# Interface mutations in a nanobody designed against CodY

The target is the global transcriptional regulator CodY from Tumebacillus.

Target sequence: MELLSKTRVINKLLQRAEGMRVGFEELVGTLRDIVFCNVFLIHPDGAVLGHALAETSDFVQLPRDINGAHAAPRDFVQRMQREERTLMNIREATPFCAAGTGDTCWTMIPISSSNDRIGTLLLTRRSGEFTEEDVVLAEYSATVIGMEMMRQTLDRQIQEGRERSVVQMAVSSLSYSELEAVDHIFAELNGREGLLVASRIADRAGITRSVIVNALRKLESAGVVEARSLGMKGTHIKILNEKLMPMLEAIKSR

Starting nanobody, numbered sequentially rather than by an antibody scheme: DVQLVESGGGLVQPGGSLRLSCVASGFTFSDYAMGWVRQAPGKGLEWVSEIDKKGRTDYADSVKGRFAISRDNAKNTLYLQMNRLKPEDTAVYYCARGEEYDGRLKYAGQGTQVTVSS

The two are predicted to dock like this:
């Protein structure tokens, strides 16, 4: 009964309307409230992706890396990465316990996808062992968190693929002379944005203005660049799609 | 066929105000930067003001702070509000369209006469 209702709380976070992402802070906070413990979500590189505290700060510390961001020490991360299974009720020091609190009871749940470690869920508590029900909830939560981590990775990959596809289509729509004109266009930008005047580029390069205009129009229409007129000073061009220059460089190397 | 029809000129005393209008046709108005150029008696064309397709504005130093350019894309109309007019502002004012990806304005209308005189 109680275990079932607690698992349903976790399930509701996954089923939220509108496809809005559930942040790691909310996921770990839910687990904190269900199990009544401190919860830390740790990336394989040591970064603390989220945490939720059930106990006072006197007991808990949040280690920081050289840049000041919350992160677990490298040696602790390496130790956790070697464990492929849940470690339950370990009474050893952790870097997340304040100095002088001694050994705490902690439970560690690996988060893996296709045999790749993608995170670690660490539960700590000043006293009292974690029950089997606590660990069931934590392992279920780790699965939920893992699904969210994978979804975010997939969304990123899909977005990058879309950006790459848009650029490829736009560049493929360019004629041979328009593609050559693009070299001259982007030489004027000195980076990802700059001021240009199509007639001036045409004169310097010995190409017609219409070739430059058509290339720019196609790139702007595809959403790859943005154009803003500055009147007599010319047109400001900004590259909007980060995949444009790598693709152009790849074409030129062959 | 590009058509630009200017109106709103006239005779006004120094310190007065006028509002010029330009109705555009023959092209997609919202896709182009628009501006005003003027030609004083016996002088060449002078750039006055410009507004890009996103509504950002620029002005010649001689009119900055006194003139305000605006556009209404729904009406295909360009405006120039001219305040604190001086005798030096006397000219034929032409509405002009920006060339794509270039730094030039191109006019096509007959212009509207503005005369600032006592």
């Amino acid at each position: 009964m109680e275990l079932l209702s607690k698992t349903r709380v976790i399930n509701k976070l996954l089923q939220r309307a509108e496809g809005m992402r559930v942040g790691f802070e909310e996921l770990v906070g839910t687990l904190r409230d269900i199990v009544f413990c401190n919860v830390f979500l740790i990336h394989p590189d040591g970064a603390v992706l989220g945490h939720a505290l059930a106990e006072t700060s006197d007991f808990v510390q949040l280690p920081r890396d050289i840049n000041g961001a919350h992160a677990a020490p490298r040696d602790f991360v390496q130790r956790m990465q070697r464990e492929e299974r849940t470690l339950m009720n370990i009474r050893e020091a952790t870097p997340f316990c304040a100095a002088g609190t001694g050994d705490t009871c902690w439970t560690m749940i690996p988060i893996s996808s296709s045999n790749d470690r993608i995170g670690t869920l660490l539960l700590t508590r000043r006293s009292g062992e974690f029950t089997e029900e606590d660990v069931v909830l934590a392992e279920y939560s780790a699965t939920v968190i893992g699904m969210e981590m994978m979804r975010q990775t997939l969304d990123r990959q899909i977005q990058e693929g879309r950006e790459r596809s848009v650029v490829q289509m736009a560049v493929s729509s360019l004629s041979y002379s328009e593609l050559e004109a693009v070299d001259h266009i982007f030489a004027e930008l000195n980076g990802r944005e700059g001021l240009l005047v199509a007639s001036r580029i045409a004169d310097r390069a010995g190409i017609t203005r219409s070739v430059i205009v058509n290339a720019l129009r196609k790139l702007e229409s595809a959403g790859v660049v943005e154009a803003r007129s500055l009147g007599m000073k010319g047109t400001h061009i900004k590259i909007l799609n980060e995949k444009l220059m790598p693709m152009l460089e790849a074409i030129k190397s062959r | 066929d590009v058509q630009l029809v200017e109106s709103g000129g006239g005779l006004v005393q120094p310190g007065g105000s006028l509002r010029l209008s330009c109705v555009a046709s023959g092209f997609t108005f919202s896709d182009y930067a628009m501006g005003w150029v003027r030609q004083a008696p016996g002088k060449g064309l002078e750039w006055v003001s410009e507004i890009d397709k996103k509504g950002r504005t620029d002005y010649a130093d001689s009119v900055k702070g006194r003139f305000a350019i605006s556009r209404d894309n729904a009406k295909n109309t360009l405006y120039l509000q001219m305040n604190r007019l001086k005798p030096e502002d006397t000219a034929v004012y032409y509405c002009a369209r920006g060339e794509e990806y270039d730094g030039r304005l191109k006019y096509a209308g007959q212009g509207t006469q503005v005369t600032v005189s006592s």

All structures and binding effects described here are computed, and none has been measured.

## 1. Glycine 103 to asparagine

The nanobody's Gly103, which only grazes CodY's Val197, Gly231, Met232 and Gly234, becomes asparagine. This candidate is expected to be a stronger binder and becomes the running best. Asn103 rests against Val197 and Met232 and hydrogen-bonds to the Met232 backbone, so the gain probably comes from turning loose proximity into specific contact.

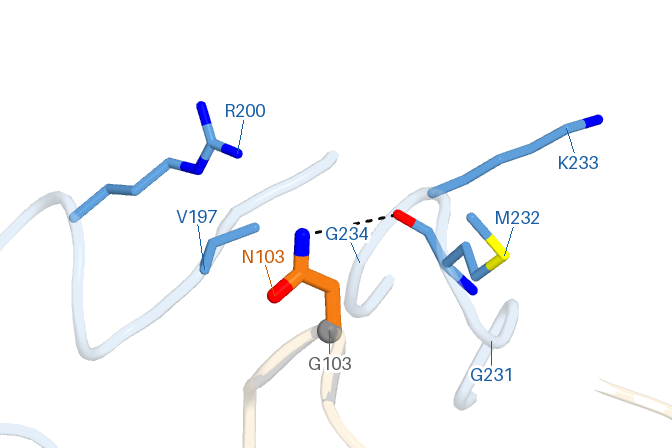
Glycine 103 (gray) to asparagine (orange), with CodY residues including Val197, Gly231 and Met232 in blue. The close-ups each come from a single predicted structure, whose polar contacts are dashed; a bond that most other predictions lack is treated as absent in the text.

## 2. Tyrosine 101 to proline

Proline replaces the nanobody's Tyr101, which lies against CodY's Val213, Leu216, Arg217, Ala227 and Ile237. The tyrosine also hydrogen-bonds to Glu220 and the Arg217 backbone, and pairs its own backbone with that of Ala198. The predicted effect is strongly negative, and no reliable bound structure emerges. Proline lacks both the aromatic ring and a backbone amide hydrogen, so it may disrupt packing and backbone pairing together.

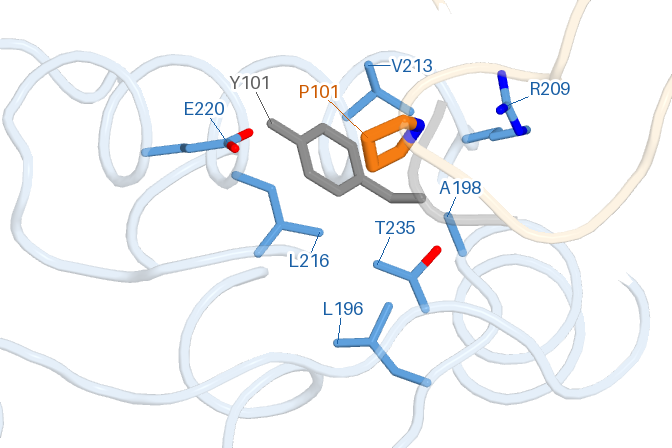
Tyrosine 101 to proline, overlaid on the earlier pose, with CodY's Ala198, Val213, Leu216 and Glu220.

## 3. Glutamate 50 to serine and aspartate 102 to serine

Two acidic nanobody residues become serine. Glu50 hydrogen-bonds to CodY's Ser229. Asp102 forms a salt bridge with CodY's Arg209, hydrogen-bonds to the side chain and backbone of Ser199, and bonds through its own backbone to Thr235. Together the mutations are computed to be highly unfavorable, leaving the binding mode uncertain. Loss of the Asp102 network is a plausible cause, although this candidate cannot separate the two changes.

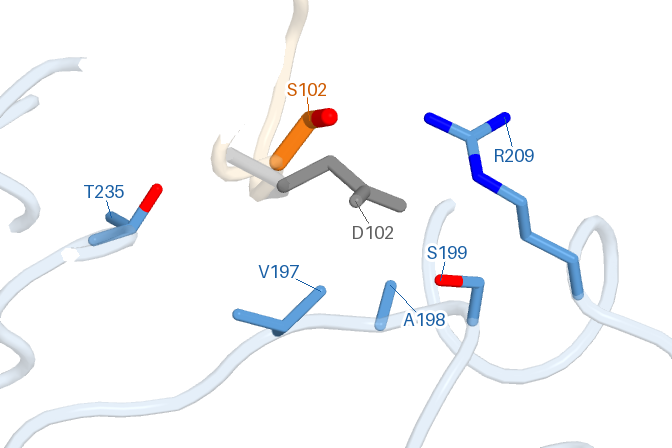
Aspartate 102 to serine, with CodY's Ser199, Arg209 and Thr235.

## 4. Asparagine 103 to proline

The nanobody's Asn103, in contact with CodY's Val197 and Met232, changes to proline. A much weaker binder is expected, and the complex cannot be modelled with confidence. Since the starting glycine manages without the asparagine's contacts, the likelier problem is that proline constrains the loop backbone.

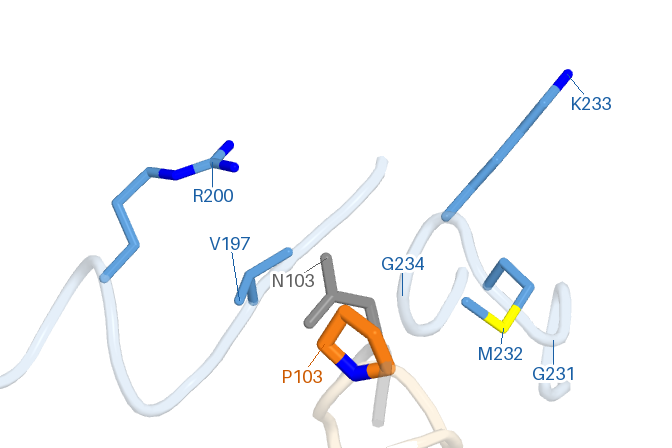
Asparagine 103 to proline, beside CodY's Val197, Gly231 and Met232.

## 5. Arginine 56 to asparagine

Asparagine replaces the nanobody's Arg56, which leans on CodY's Arg228 despite their shared positive charge. The predicted effect is about neutral, and the running best keeps its arginine. Asn56 makes no persistent contact with the target, so relief of repulsion may be offset by lost packing.

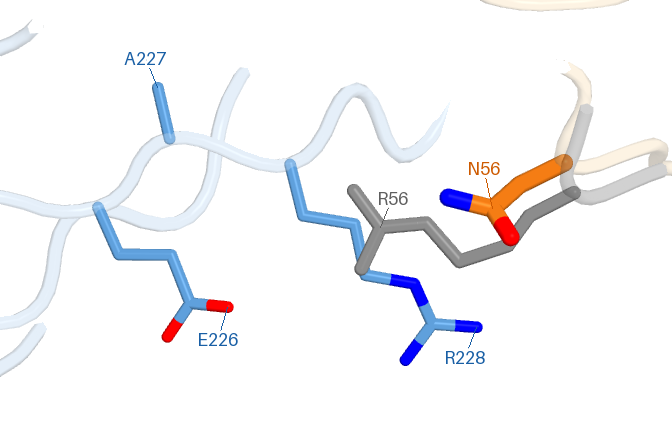
Arginine 56 to asparagine, with CodY's Glu226, Ala227 and Arg228.

## 6. Glutamate 99 to aspartate and tyrosine 101 to serine

The nanobody's Glu99, salt-bridged to CodY's Arg209, shortens to aspartate, while Tyr101, set against CodY's Val213 and Leu216, becomes serine. This candidate is expected to be a far weaker binder, with no dependable placement on the target. Serine retains a hydroxyl but probably cannot fill the ring's space or reach CodY's Glu220. The share due to Asp99 is unknown.

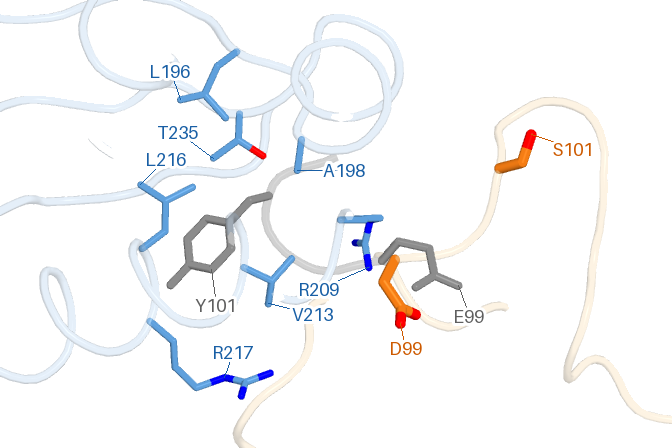
Glutamate 99 to aspartate and tyrosine 101 to serine, overlaid on the earlier pose, with CodY's Arg209, Val213 and Leu216.

## 7. Aspartate 102 to lysine

Lysine takes the place of the nanobody's Asp102, the partner of CodY's Ser199, Arg209 and Thr235. The mutation is computed to be very unfavorable, and the bound arrangement is unresolved. A longer, positive side chain would presumably repel Arg209 and could not accept hydrogen bonds from Ser199.

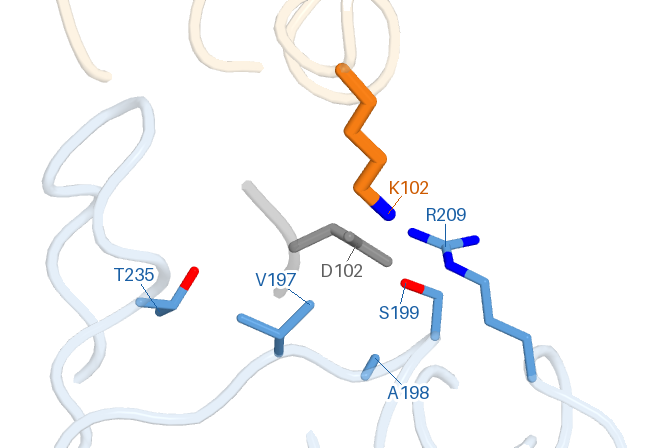
Aspartate 102 to lysine, superimposed on the earlier pose, with CodY's Ser199, Arg209 and Thr235.

## 8. Glutamate 50 to asparagine and aspartate 58 to asparagine

Asparagine replaces both the nanobody's Glu50, which hydrogen-bonds to CodY's Ser229, and its Asp58, which has no regular partner on the target. The predicted effect is positive, and both mutations join Asn103 in the running best. Asn50 bonds to the Ser229 backbone, and Asn58 settles against CodY's Leu230. Neutral amides may suit these uncharged residues better than carboxylates, which are costly to remove from water, but neither mutation can be credited alone.

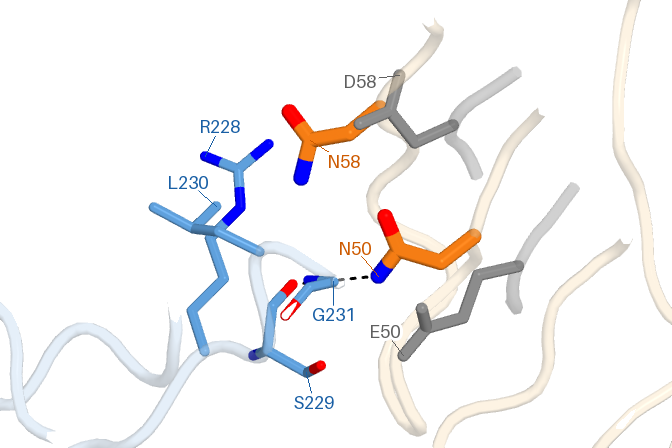
Glutamate 50 and aspartate 58 to asparagine, with CodY's Ser229, Leu230 and Gly231.

## 9. Asparagine 103 to glycine and arginine 104 to isoleucine

The nanobody's Asn103, which touches CodY's Val197 and Met232, reverts to glycine, and its Arg104, near the similarly charged Arg209 of CodY, becomes isoleucine. Predicted binding is essentially unchanged, so neither mutation is kept. Gly103 again only skims the surface, Ile104 brushes CodY's Ser199, and the nanobody's Glu99 loses its packing and salt bridge with Arg209. Reduced repulsion might compensate for the lost contacts, though the individual effects cannot be separated.

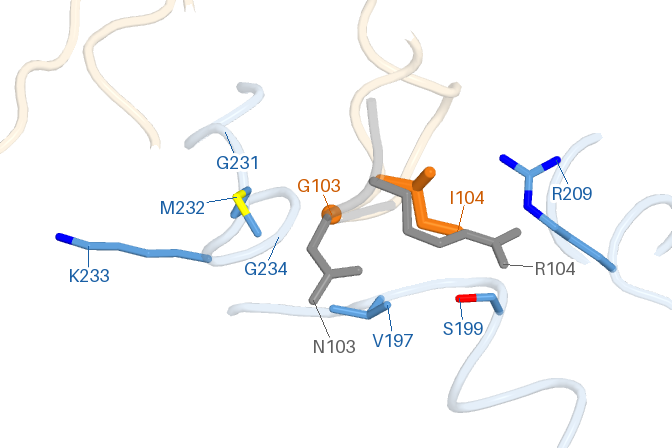
Asparagine 103 to glycine and arginine 104 to isoleucine, with CodY's Val197, Ser199, Arg209 and Met232.

## 10. Tyrosine 101 to alanine

The nanobody's Tyr101, which contacts Val213, Leu216, Arg217 and Glu220 along a CodY helix, changes to alanine. The predicted effect is large and negative, and no trustworthy complex is obtained. Alanine can still form backbone hydrogen bonds, which suggests that the tyrosine side chain itself anchors the loop.

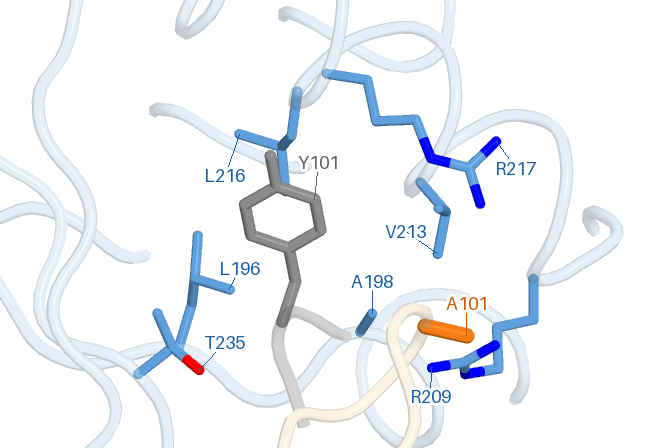
Tyrosine 101 to alanine, overlaid on the earlier pose, with CodY's Val213, Leu216 and Arg217.

## 11. Tyrosine 101 to tryptophan

Tryptophan replaces the nanobody's Tyr101, which combines packing against that helix with a hydrogen bond to CodY's Glu220. The candidate is expected to be a much weaker binder, and its position on the target is uncertain. Aromatic character alone seems insufficient: the indole may be too broad for the site, and it has no hydroxyl.

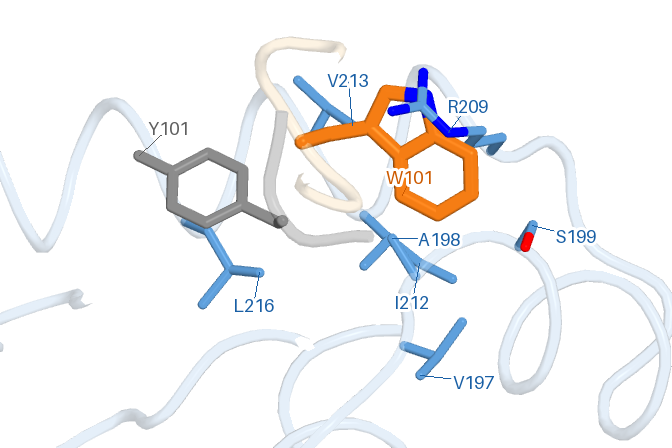
Tyrosine 101 to tryptophan, placed on the earlier pose, with CodY's Ala198, Ile212, Val213 and Leu216.

## 12. Leucine 105 to tyrosine

The nanobody's Leu105, which makes no lasting contact with CodY, becomes tyrosine. This mutation is computed to be favorable and enters the running best. Tyr105 hydrogen-bonds to CodY's Ser229 and lies against Gly231. The nanobody's Trp47 also gains contact with Gly231, and its Asn58 bonds to the Ser229 backbone. Glycine leaves the target's main chain exposed, probably offering a good surface for an aromatic ring with a polar tip.

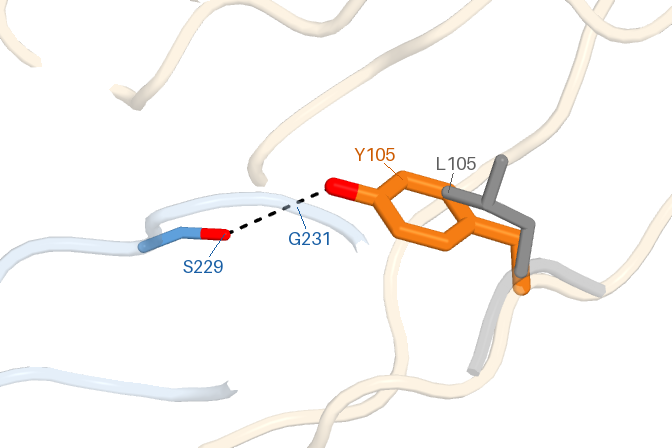
Leucine 105 to tyrosine, with CodY's Ser229 and Gly231.

## 13. Arginine 104 to tyrosine

Tyrosine replaces the nanobody's Arg104, whose positive charge sits near CodY's Arg209. A weaker binder is expected, so the arginine stays. Tyr104 makes only glancing contact with CodY's Ser199 and Arg209. The backbone of the nanobody's Thr57 gains a hydrogen bond to CodY's Arg228, but its Lys54 and Glu99 lose their salt bridges to Glu226 and Arg209, respectively. These losses may together outweigh the gain, although the Glu99 bridge also disappears in candidate 9 without a net penalty.

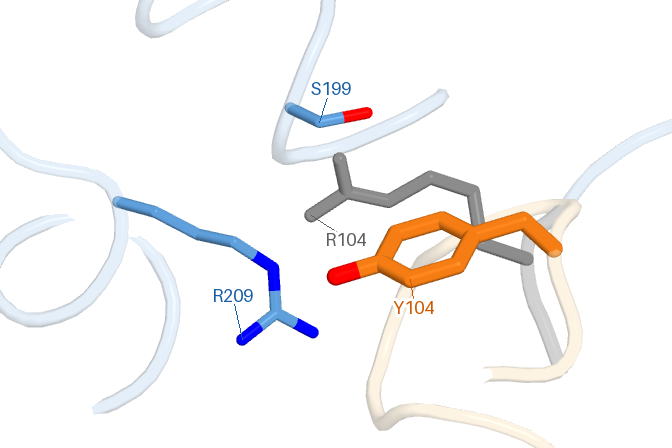
Arginine 104 to tyrosine, with CodY's Ser199 and Arg209.

## 14. Tyrosine 101 to lysine

The nanobody's Tyr101, lodged among CodY's Val213, Leu216, Arg217 and Ala227 and bonded to Glu220, changes to lysine. The mutation is computed to be strongly unfavorable, with no well-defined binding mode. Lysine could in principle pair with Glu220, but it probably substitutes poorly for a rigid ring and brings a positive charge near Arg217 and nonpolar side chains.

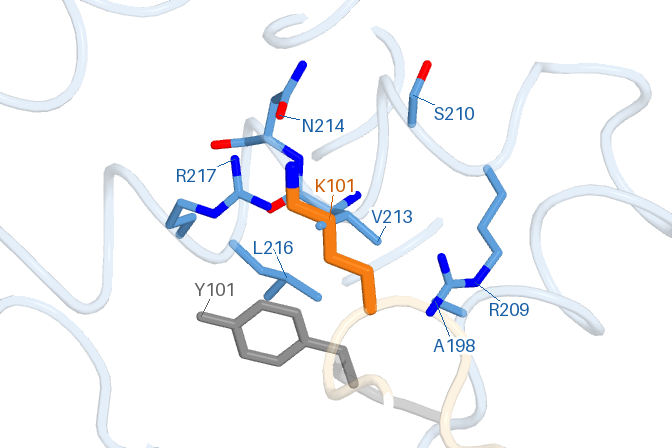
Tyrosine 101 to lysine, overlaid on the earlier pose, with CodY's Val213, Leu216 and Arg217.

## 15. Aspartate 102 to asparagine

Asparagine replaces the nanobody's Asp102, which bonds to CodY's Ser199 and Thr235 and pairs with Arg209. The predicted effect is sharply negative, and the new contacts cannot be assigned reliably. Because asparagine is nearly the same size, the result points to a need for the carboxylate, both as a charge and as a hydrogen-bond acceptor.

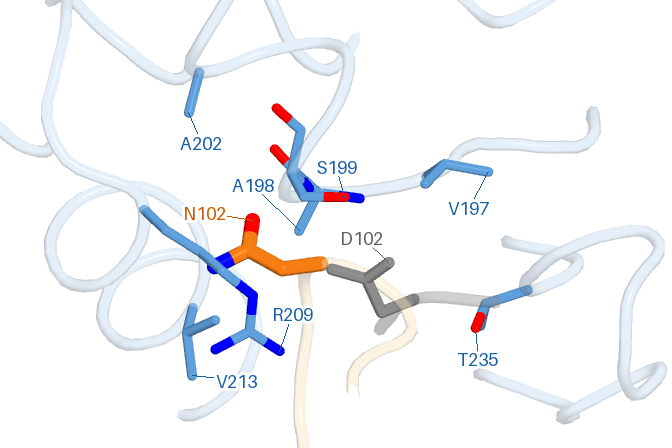
Aspartate 102 to asparagine, superimposed on the earlier pose, with CodY's Ser199, Arg209 and Thr235.

## The resulting design and what the predictions favor

The best design overall is candidate 12: DVQLVESGGGLVQPGGSLRLSCVASGFTFSDYAMGWVRQAPGKGLEWVSNIDKKGRTNYADSVKGRFAISRDNAKNTLYLQMNRLKPEDTAVYYCARGEEYDNRYKYAGQGTQVTVSS

It differs from the start by glutamate 50 to asparagine, aspartate 58 to asparagine, glycine 103 to asparagine and leucine 105 to tyrosine. It is expected to be a much stronger binder than the starting nanobody, although its interface is modelled with only moderate confidence.

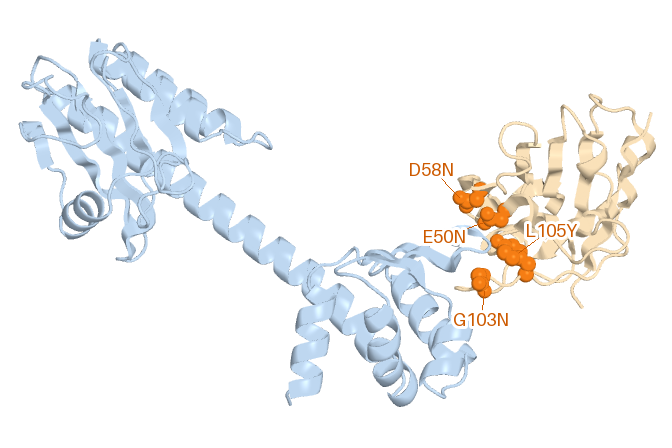
The final complex, with CodY in pale blue, the nanobody in pale orange and the side chains that differ from the start as orange spheres.

The predictions favor an interface built on the nanobody's Tyr101 and Asp102. Position 101 appears to need a ring that fits against CodY's Val213 and Leu216, with a hydroxyl that reaches Glu220. Position 102 appears to need a carboxylate facing CodY's Ser199 and Arg209. Around this core, modelled salt bridges link the nanobody's Lys53 to Glu220, Lys54 and Arg56 to Glu226, Glu99 to Arg209 and Glu100 to Arg217, though their individual value is largely untested.

The predicted gains lie mainly along CodY's Ser229 to Met232, where uncharged side chains that can pack and hydrogen-bond are preferred: asparagine at nanobody positions 50 and 58, taken as a pair, asparagine at 103 and tyrosine at 105. The predictions argue against replacing Tyr101, even with tryptophan, against neutralizing or reversing the charge of Asp102, and against proline at 103 or tyrosine at 104. They also give no reason to remove Arg56 or Arg104 merely because a target arginine lies nearby.